# Reading a nanobody's interface with a barstar-domain protein

The surface this nanobody covers combines strands and loops bearing exposed hydrophobic side chains with a helix where a tryptophan sits among charged residues. It belongs to a barstar (barnase inhibitor) domain-containing protein from Hymenobacter. Every structure and every change in binding described here is a computed prediction, not a measurement.

Target sequence: MRLIAFRPEYQITAEPSRNRIFYKHFAELAQAQELPEYLSDWQQALDAMKPGFTILSDMTELDDVSGPLAKLFEQAQTLLDGRGLRMIATVHAPDVALAHAATSAEAPAKYPRRSFTDLWQADKFLDELAAGA

Starting nanobody: QVQLVESGGGLVQAGGSLRLSCVVSGSISDIYEVGWYRQAPGKQRELVAAILSGGETGYVDSVKGRFTISKDNAKKTVYLQMNSLKPEDTADYFCNLLDFGSGLREVWGQGTQVTVSS

Backbone model:
Amino acid sequence: MRLIAFRPEYQITAEPSRNRIFYKHFAELAQAQELPEYLSDWQQALDAMKPGFTILSDMTELDDVSGPLAKLFEQAQTLLDGRGLRMIATVHAPDVALAHAATSAEAPAKYPRRSFTDLWQADKFLDELAAGA
Amino acid sequence: QVQLVESGGGLVQAGGSLRLSCVVSGSISDIYEVGWYRQAPGKQRELVAAILSGGETGYVDSVKGRFTISKDNAKKTVYLQMNSLKPEDTADYFCNLLDFGSGLREVWGQGTQVTVSS
């Protein structure tokens, strides 16, 4: 297990033994705020992975995903092309998860992903998926 | 059942020091992370420092050189030594455990208040 990034706004931990990235985000972005190391931090995490890797994304500290933050996540997602991503499990606070589920029904996901309200269940889901169950 | 209890907060003058303790009770795996977070009134909670089970540490830039995270495995305790305290360090400080054993588990402490007067 390796600490890839440790920033006030987010943390990225690589777990090569399970072929998994743990991402935790803590802060909304103000309009025009930039995170200059964000893409390079993600690149470093992805370089530690093999095809078939999973991402556990902890968003439970966020009340909503704002436009600037959503744009930042979209930029990081462009780094996923051709790397063999198996699944992204995203964990929201319960009230945010309900709003997100209603919105997700309107737009198809570009990458394989599932939404959860419990970090344990999300992580177990990824373990079961990786085992080929 | 895993529980985290913080202690060591209080009122201190700017330039002073405090040591926070996070006592872990219950059974945890060999693969974990303990982090210190803080939340000032009207602000979002932010990560301050973390220590991995293997001893690797991380700090946010605003506390580097002033704060030190450490652990005592025998006492199941994680410490945050806070030196050269500034008024902007005033916040509730929370201990967080990520246990990467069989399924990731997250546990929060109840927090301890740190007030740094100018």

Numbering runs sequentially along each chain, without an antibody scheme. Target residues are labelled as such, and all others belong to the nanobody, whose binding loops are CDR1, CDR2 and CDR3. Each variant is compared with the parent sequence, the best design up to that point.

## CDR2, CDR3 and the target's strands

In CDR2, Ala50 rests on target Phe6, which Gly58 and Tyr59 only graze, while Gly103 in CDR3 skims the target's helix. What does Ala50Tyr/Gly58Met/Tyr59Phe/Gly103Thr do?

Result: The variant ranks far worse and has no reliable docked structure. Enlarging three small residues at once may crowd the interface, but no single mutation can be blamed.

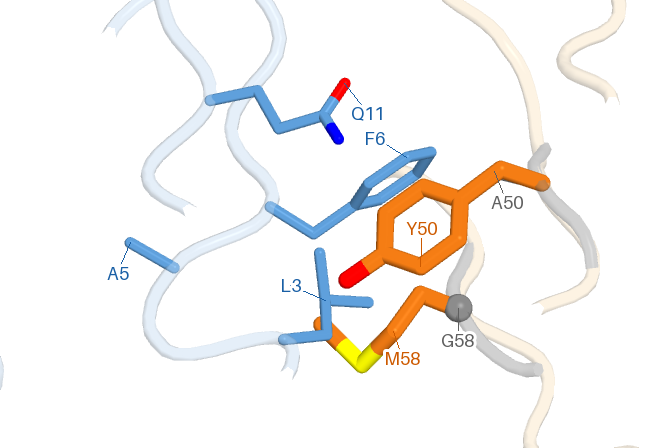
Ala50Tyr/Gly58Met is overlaid on the parent's pose near target Leu3, Phe6 and Gln11, with old side chains gray, new ones orange and target residues blue. Each close-up shows one of several predicted models, with close polar atoms joined by dashes; a bond that most other predictions lack is treated as absent in the text.

Leu98 in CDR3 lies against target Phe22, and Tyr59 makes only glancing contact. How does Tyr59Phe/Leu98Arg fare?

Result: It is predicted to be beneficial and becomes the parent sequence. Arg98 keeps the contact with target Phe22 and adds a hydrogen bond to target Gln11, which may outweigh its closeness to the positive target Lys24. Phe59 remains marginal.

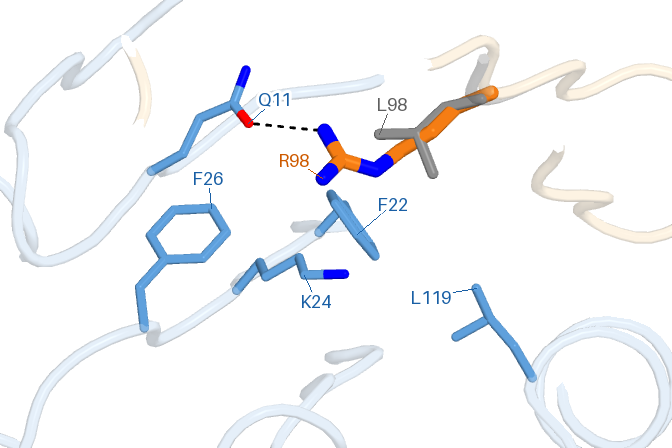
Leu98Arg is shown with target Gln11, Phe22 and Lys24.

## The CDR3 tip and the target's helices

Gly103 brushes target Trp120, Asp123, Lys124 and Asp127, as Phe59 does target Phe6. What follows from Phe59Tyr/Gly103Pro?

Result: This variant ranks better, and both mutations carry forward. Pro103 settles against target Trp120, Asp123 and Lys124, and neighboring Ser102 gains hydrogen bonds to target Arg18 and Asp127, although Arg98 draws away from target Phe22 and Lys24. The restored Tyr59 still hardly participates, so the likelier explanation is that proline adds contact surface and restricts the loop to a suitable shape.

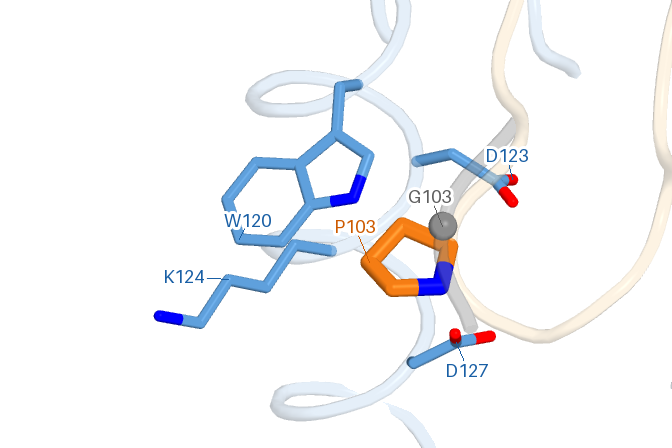
Gly103Pro is shown with target Trp120, Asp123, Lys124 and Asp127.

Ser102 now bonds to target Arg18 and Asp127, while Ile31 in CDR1 leans on target Met1. Does Ile31Met/Ser102Gly help or hurt?

Result: The pair is predicted to boost binding and joins the parent sequence. Met31 stays on target Met1, and Gly102 bonds to target Arg18 through its backbone, giving up target Asp127. Arg98 returns to target Phe22 and Lys24. Glycine may ease the turn before proline, though the flexible methionine could also contribute.

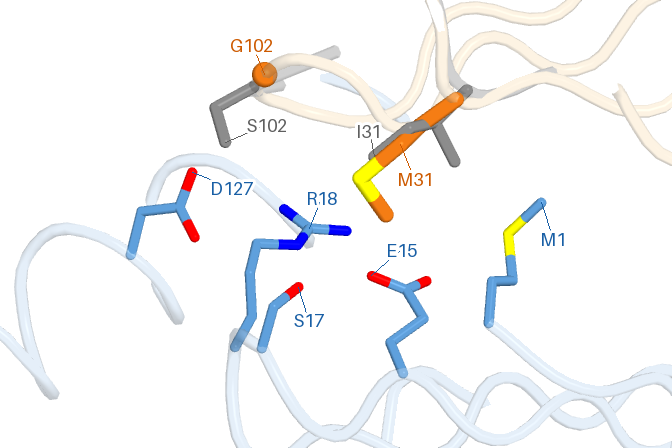
Ile31Met/Ser102Gly appears beside target Met1, Glu15, Arg18 and Asp127.

With Pro103 seated on the target's helix and Tyr59 just reaching target Phe6, what is the effect of Tyr59Phe/Pro103Val?

Result: It is predicted to be strongly deleterious, and the binding geometry becomes uncertain. Phe59 appears in an earlier improvement, so suspicion falls on valine, which is nonpolar like proline but lacks its backbone-constraining ring.

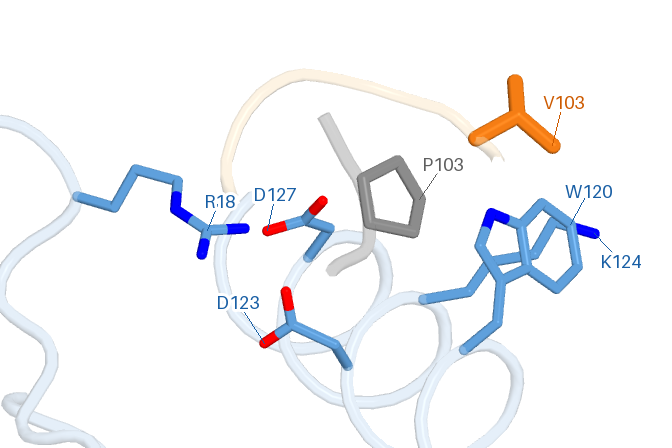
Pro103Val is overlaid on the parent's pose near target Trp120, Asp123 and Lys124.

## The patch around target Met1, Phe6 and Phe22

In CDR3, Phe100 nestles among target Met1, Glu15 and Phe22, and Arg105 lies along target Trp120. Where does Phe100Tyr/Arg105Glu rank?

Result: It ranks far worse, with no dependable placement on the target. The added hydroxyl might be hard to bury, or the charge reversal might be unfavorable near the helix's acidic residues.

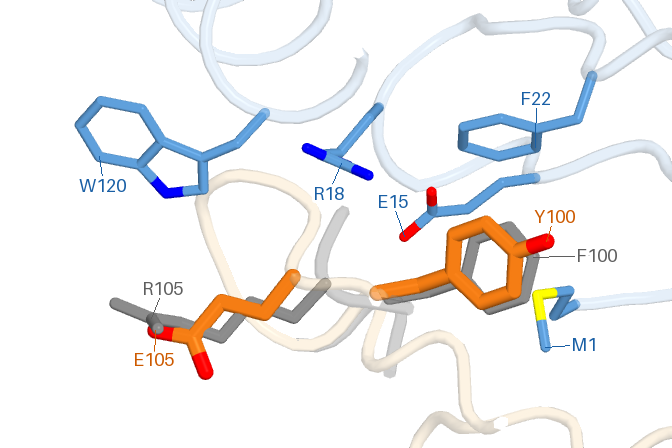
Phe100Tyr/Arg105Glu is shown with target Met1, Glu15, Phe22 and Trp120.

Gly58 lightly touches target Leu3 and Phe6. What happens when it changes together with the closely packed Phe100, in Gly58Thr/Phe100Tyr?

Result: This is predicted to be very harmful, again leaving the contacts uncertain. Tyr100 is common to both setbacks, suggesting that its site disfavors a hydroxyl, although that mutation is never tested alone.

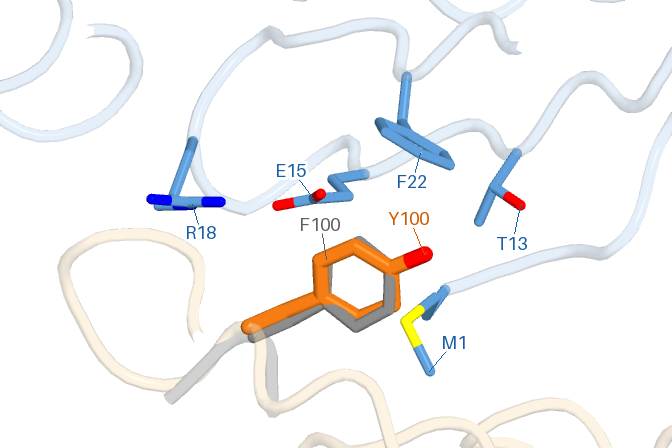
Phe100Tyr is overlaid on the parent's pose near target Met1, Thr13, Glu15 and Phe22.

Glu33 in CDR1 and Arg98 both hydrogen-bond to target Gln11, Ala50 meets target Phe6, and Gly54 in CDR2 has no lasting contact. What comes of Glu33Ile/Ala50Trp/Gly54Asp/Arg98Leu?

Result: The combination is predicted to boost binding greatly and becomes the parent sequence. Ile33 covers target Met1 and Phe6, Trp50 spans target Leu3 and Phe6, and Leu98 holds target Phe22. Asp54 makes no steady contact. Elsewhere, Glu106 regains the starting design's salt bridge to target Lys24, while some framework packing on target Phe26 and Ala27 is lost.

Fuller burial of the hydrophobic patch plausibly outweighs the lost hydrogen bonds, since polar groups must shed water to form them. Removing a positive charge beside target Lys24 may also help, but the contributions cannot be separated.

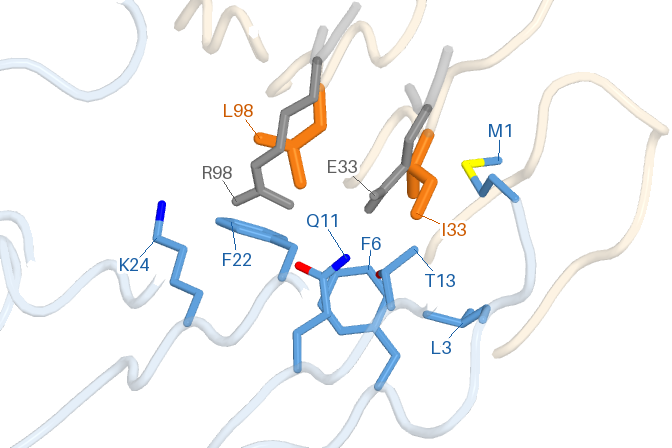
Glu33Ile/Arg98Leu appears with target Met1, Phe6, Gln11, Phe22 and Lys24.

## CDR1 and the flanks of CDR3

Leu104 fits among target Phe22, Leu56, Leu119 and Asp123, bonding to the last through its backbone. Ile33 and Phe100 share target Met1, and Pro103 rests on the helix. How does Ile33Asp/Phe100Leu/Pro103Asn/Leu104Phe compare?

Result: It ranks far worse and yields no trustworthy complex. Possible costs include a charge on the hydrophobic patch, a lost aromatic ring at 100, a looser loop and crowding at 104.

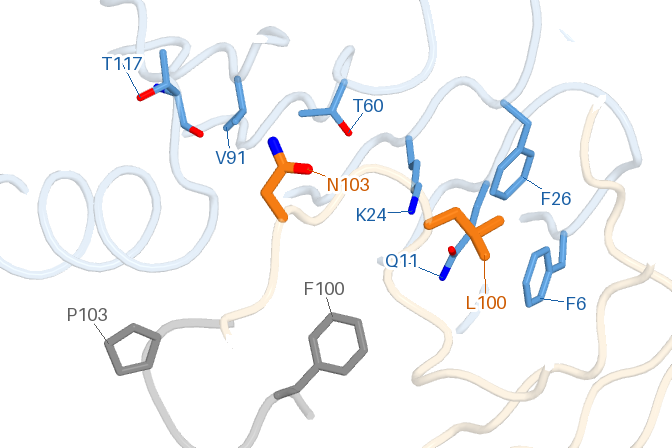
Phe100Leu/Pro103Asn is overlaid on the parent's pose, with target Phe6, Gln11, Lys24 and Phe26 drawn.

Ile33 contacts target Met1 and Phe6, while Leu104 sits between the target's strands and helix. What about Ile33Tyr/Leu104Asn?

Result: The pair is predicted to diminish binding sharply, with no clear docking arrangement. Asparagine is near leucine in size, but its amide probably suits these largely nonpolar surroundings poorly. Tyrosine may also be too bulky at 33.

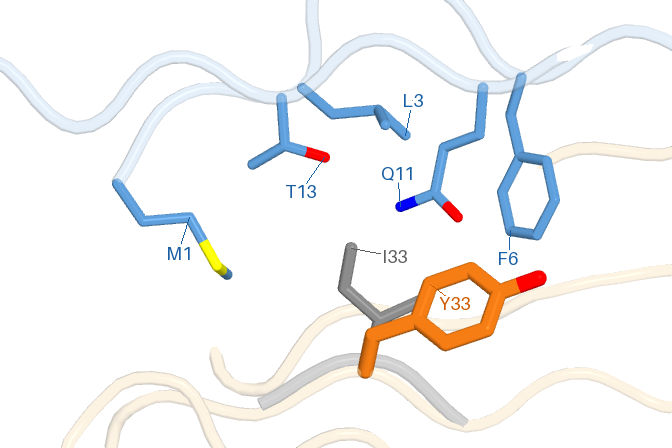
Ile33Tyr is overlaid on the parent's pose near target Met1, Leu3, Phe6 and Gln11.

Leu98 and Phe100 both press on target Phe22, Arg105 now only grazes target Trp120, and Glu106 pairs with target Lys24 while lying near target Asp58. What does Leu98Phe/Phe100Leu/Arg105Leu/Glu106Arg bring?

Result: It is predicted to be highly deleterious, and its contacts cannot be assigned. Arg106 could in principle attract target Asp58, but it would also replace a salt bridge with repulsion from target Lys24. Exchanging leucine and phenylalanine may further spoil the fit.

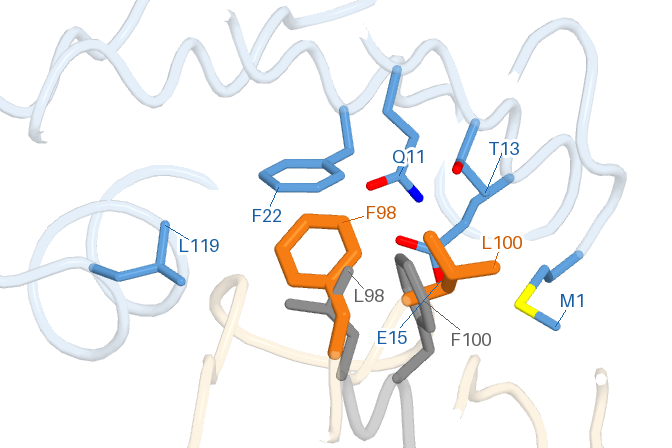
Leu98Phe/Phe100Leu is overlaid on the parent's pose near target Met1, Gln11, Phe22 and Leu119.

Tyr32 skims target Met1, Leu52 in CDR2 covers target Met1 and Leu3, and Leu98 and Glu106 engage target Phe22 and Lys24, respectively. Is Tyr32Lys/Leu52Ala/Leu98Ile/Glu106Phe helpful, harmless or harmful?

Result: It is predicted to be very harmful, with no convincing bound structure. Alanine shortens a hydrophobic side chain and phenylalanine cannot form the salt bridge, so either might contribute, as might the other two mutations.

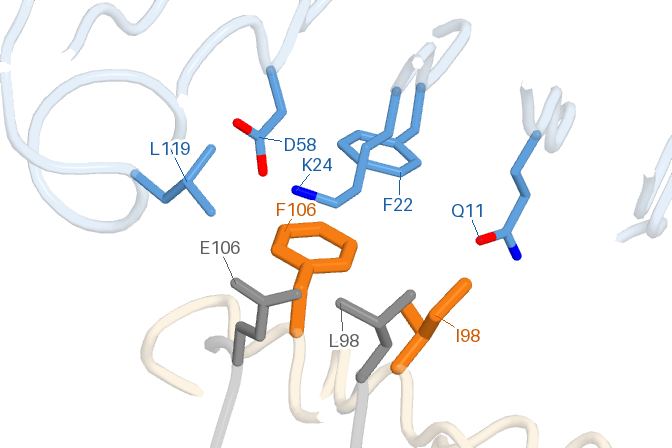
Leu98Ile/Glu106Phe is shown with target Phe22, Lys24 and Asp58.

Consider again Ile33, on target Met1 and Phe6, and Leu104, which reaches target Leu56 and Leu119. How does Ile33Phe/Leu104Thr fare?

Result: The variant ranks far worse and cannot be placed reliably. Threonine, shorter and more polar, probably fills leucine's site incompletely, and the ring at 33 may fit less well than isoleucine.

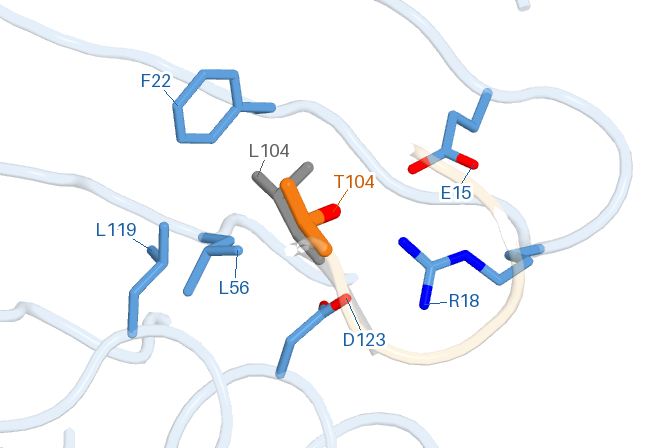
Leu104Thr is overlaid on the parent's pose near target Phe22, Leu56, Leu119 and Asp123.

## The center and rim of the interface

Gly102 now only brushes target Arg18 and Asp123, while Ile33 lies on the hydrophobic patch. What does Ile33Gln/Gly102Arg change?

Result: It is predicted to diminish binding greatly. Gln33 hydrogen-bonds to target Gln11, and Arg102 forms a salt bridge with target Asp127 but approaches the like-charged target Arg18. Leu52 loses target Met1 and Leu3, and Pro103 loses target Asp123. The new polar interactions apparently do not repay the lost packing and added repulsion.

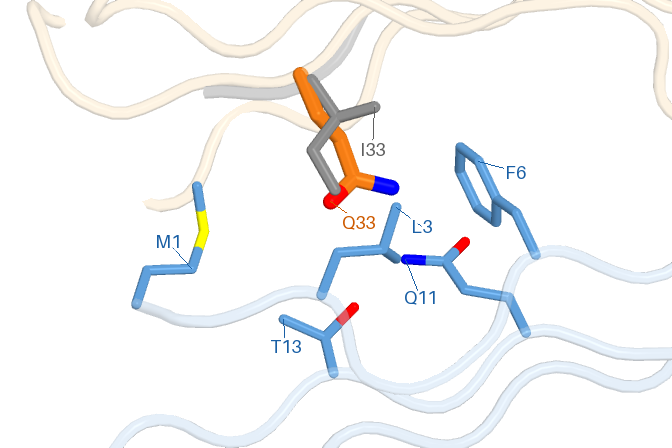
Ile33Gln is shown with target Met1, Leu3, Phe6 and Gln11.

Met31 now has only light contact with target Met1 and Glu15, whereas Leu98 sits against target Phe22. Where does Met31Leu/Leu98Phe rank?

Result: It ranks far worse, with no dependable contacts to explain why. Phe98 also occurs in an earlier setback, so a rigid ring may be unsuitable where leucine or flexible arginine can fit.

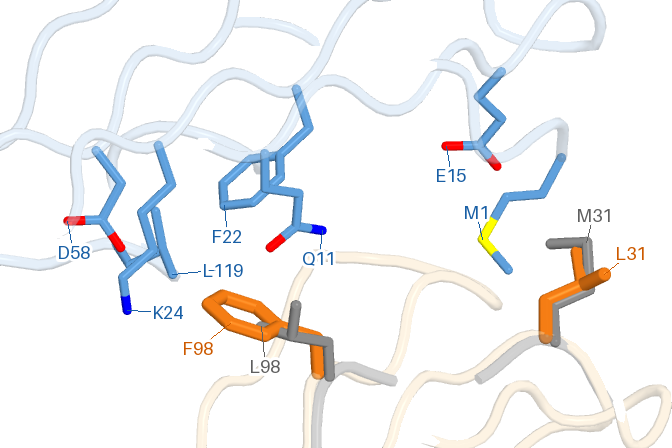
Met31Leu/Leu98Phe appears with target Met1, Glu15, Phe22 and Lys24.

## The whole interface

The best design overall carries Ile31Met/Glu33Ile/Ala50Trp/Gly54Asp/Ser102Gly/Gly103Pro. It ranks far better than the start, and its interface is predicted with confidence.

Final nanobody: QVQLVESGGGLVQAGGSLRLSCVVSGSISDMYIVGWYRQAPGKQRELVAWILSDGETGYVDSVKGRFTISKDNAKKTVYLQMNSLKPEDTADYFCNLLDFGGPLREVWGQGTQVTVSS

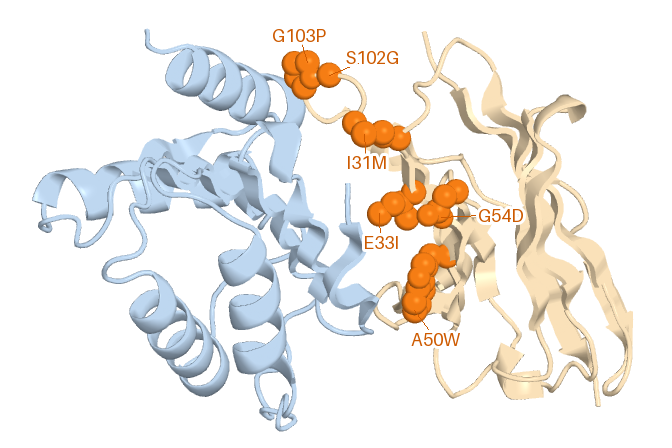
The final complex shows the target in pale blue and the nanobody in pale orange, with side chains that differ from the start as orange spheres.

The predictions favor hydrophobic coverage of target Met1, Leu3 and Phe6 by Ile33, Trp50 and Leu52, with Leu98, Phe100 and Leu104 gathered around target Phe22. At the helix, they favor Gly102 followed by Pro103. Glu106 supplies an acidic partner for target Lys24, and the framework adds Tyr37 on target Phe26, Leu47 on target Phe6 and Arg7, and a salt bridge from Arg45 to target Glu61.

Because every variant combines mutations, the cautions are inferences. The predictions disfavor polar or aromatic residues at 33, phenylalanine at 98, replacements for Phe100, Pro103 or Leu104, and loss of the acid at 106. Overall, they favor nonpolar side chains of closely matched shape, with polar contacts added only where that packing survives.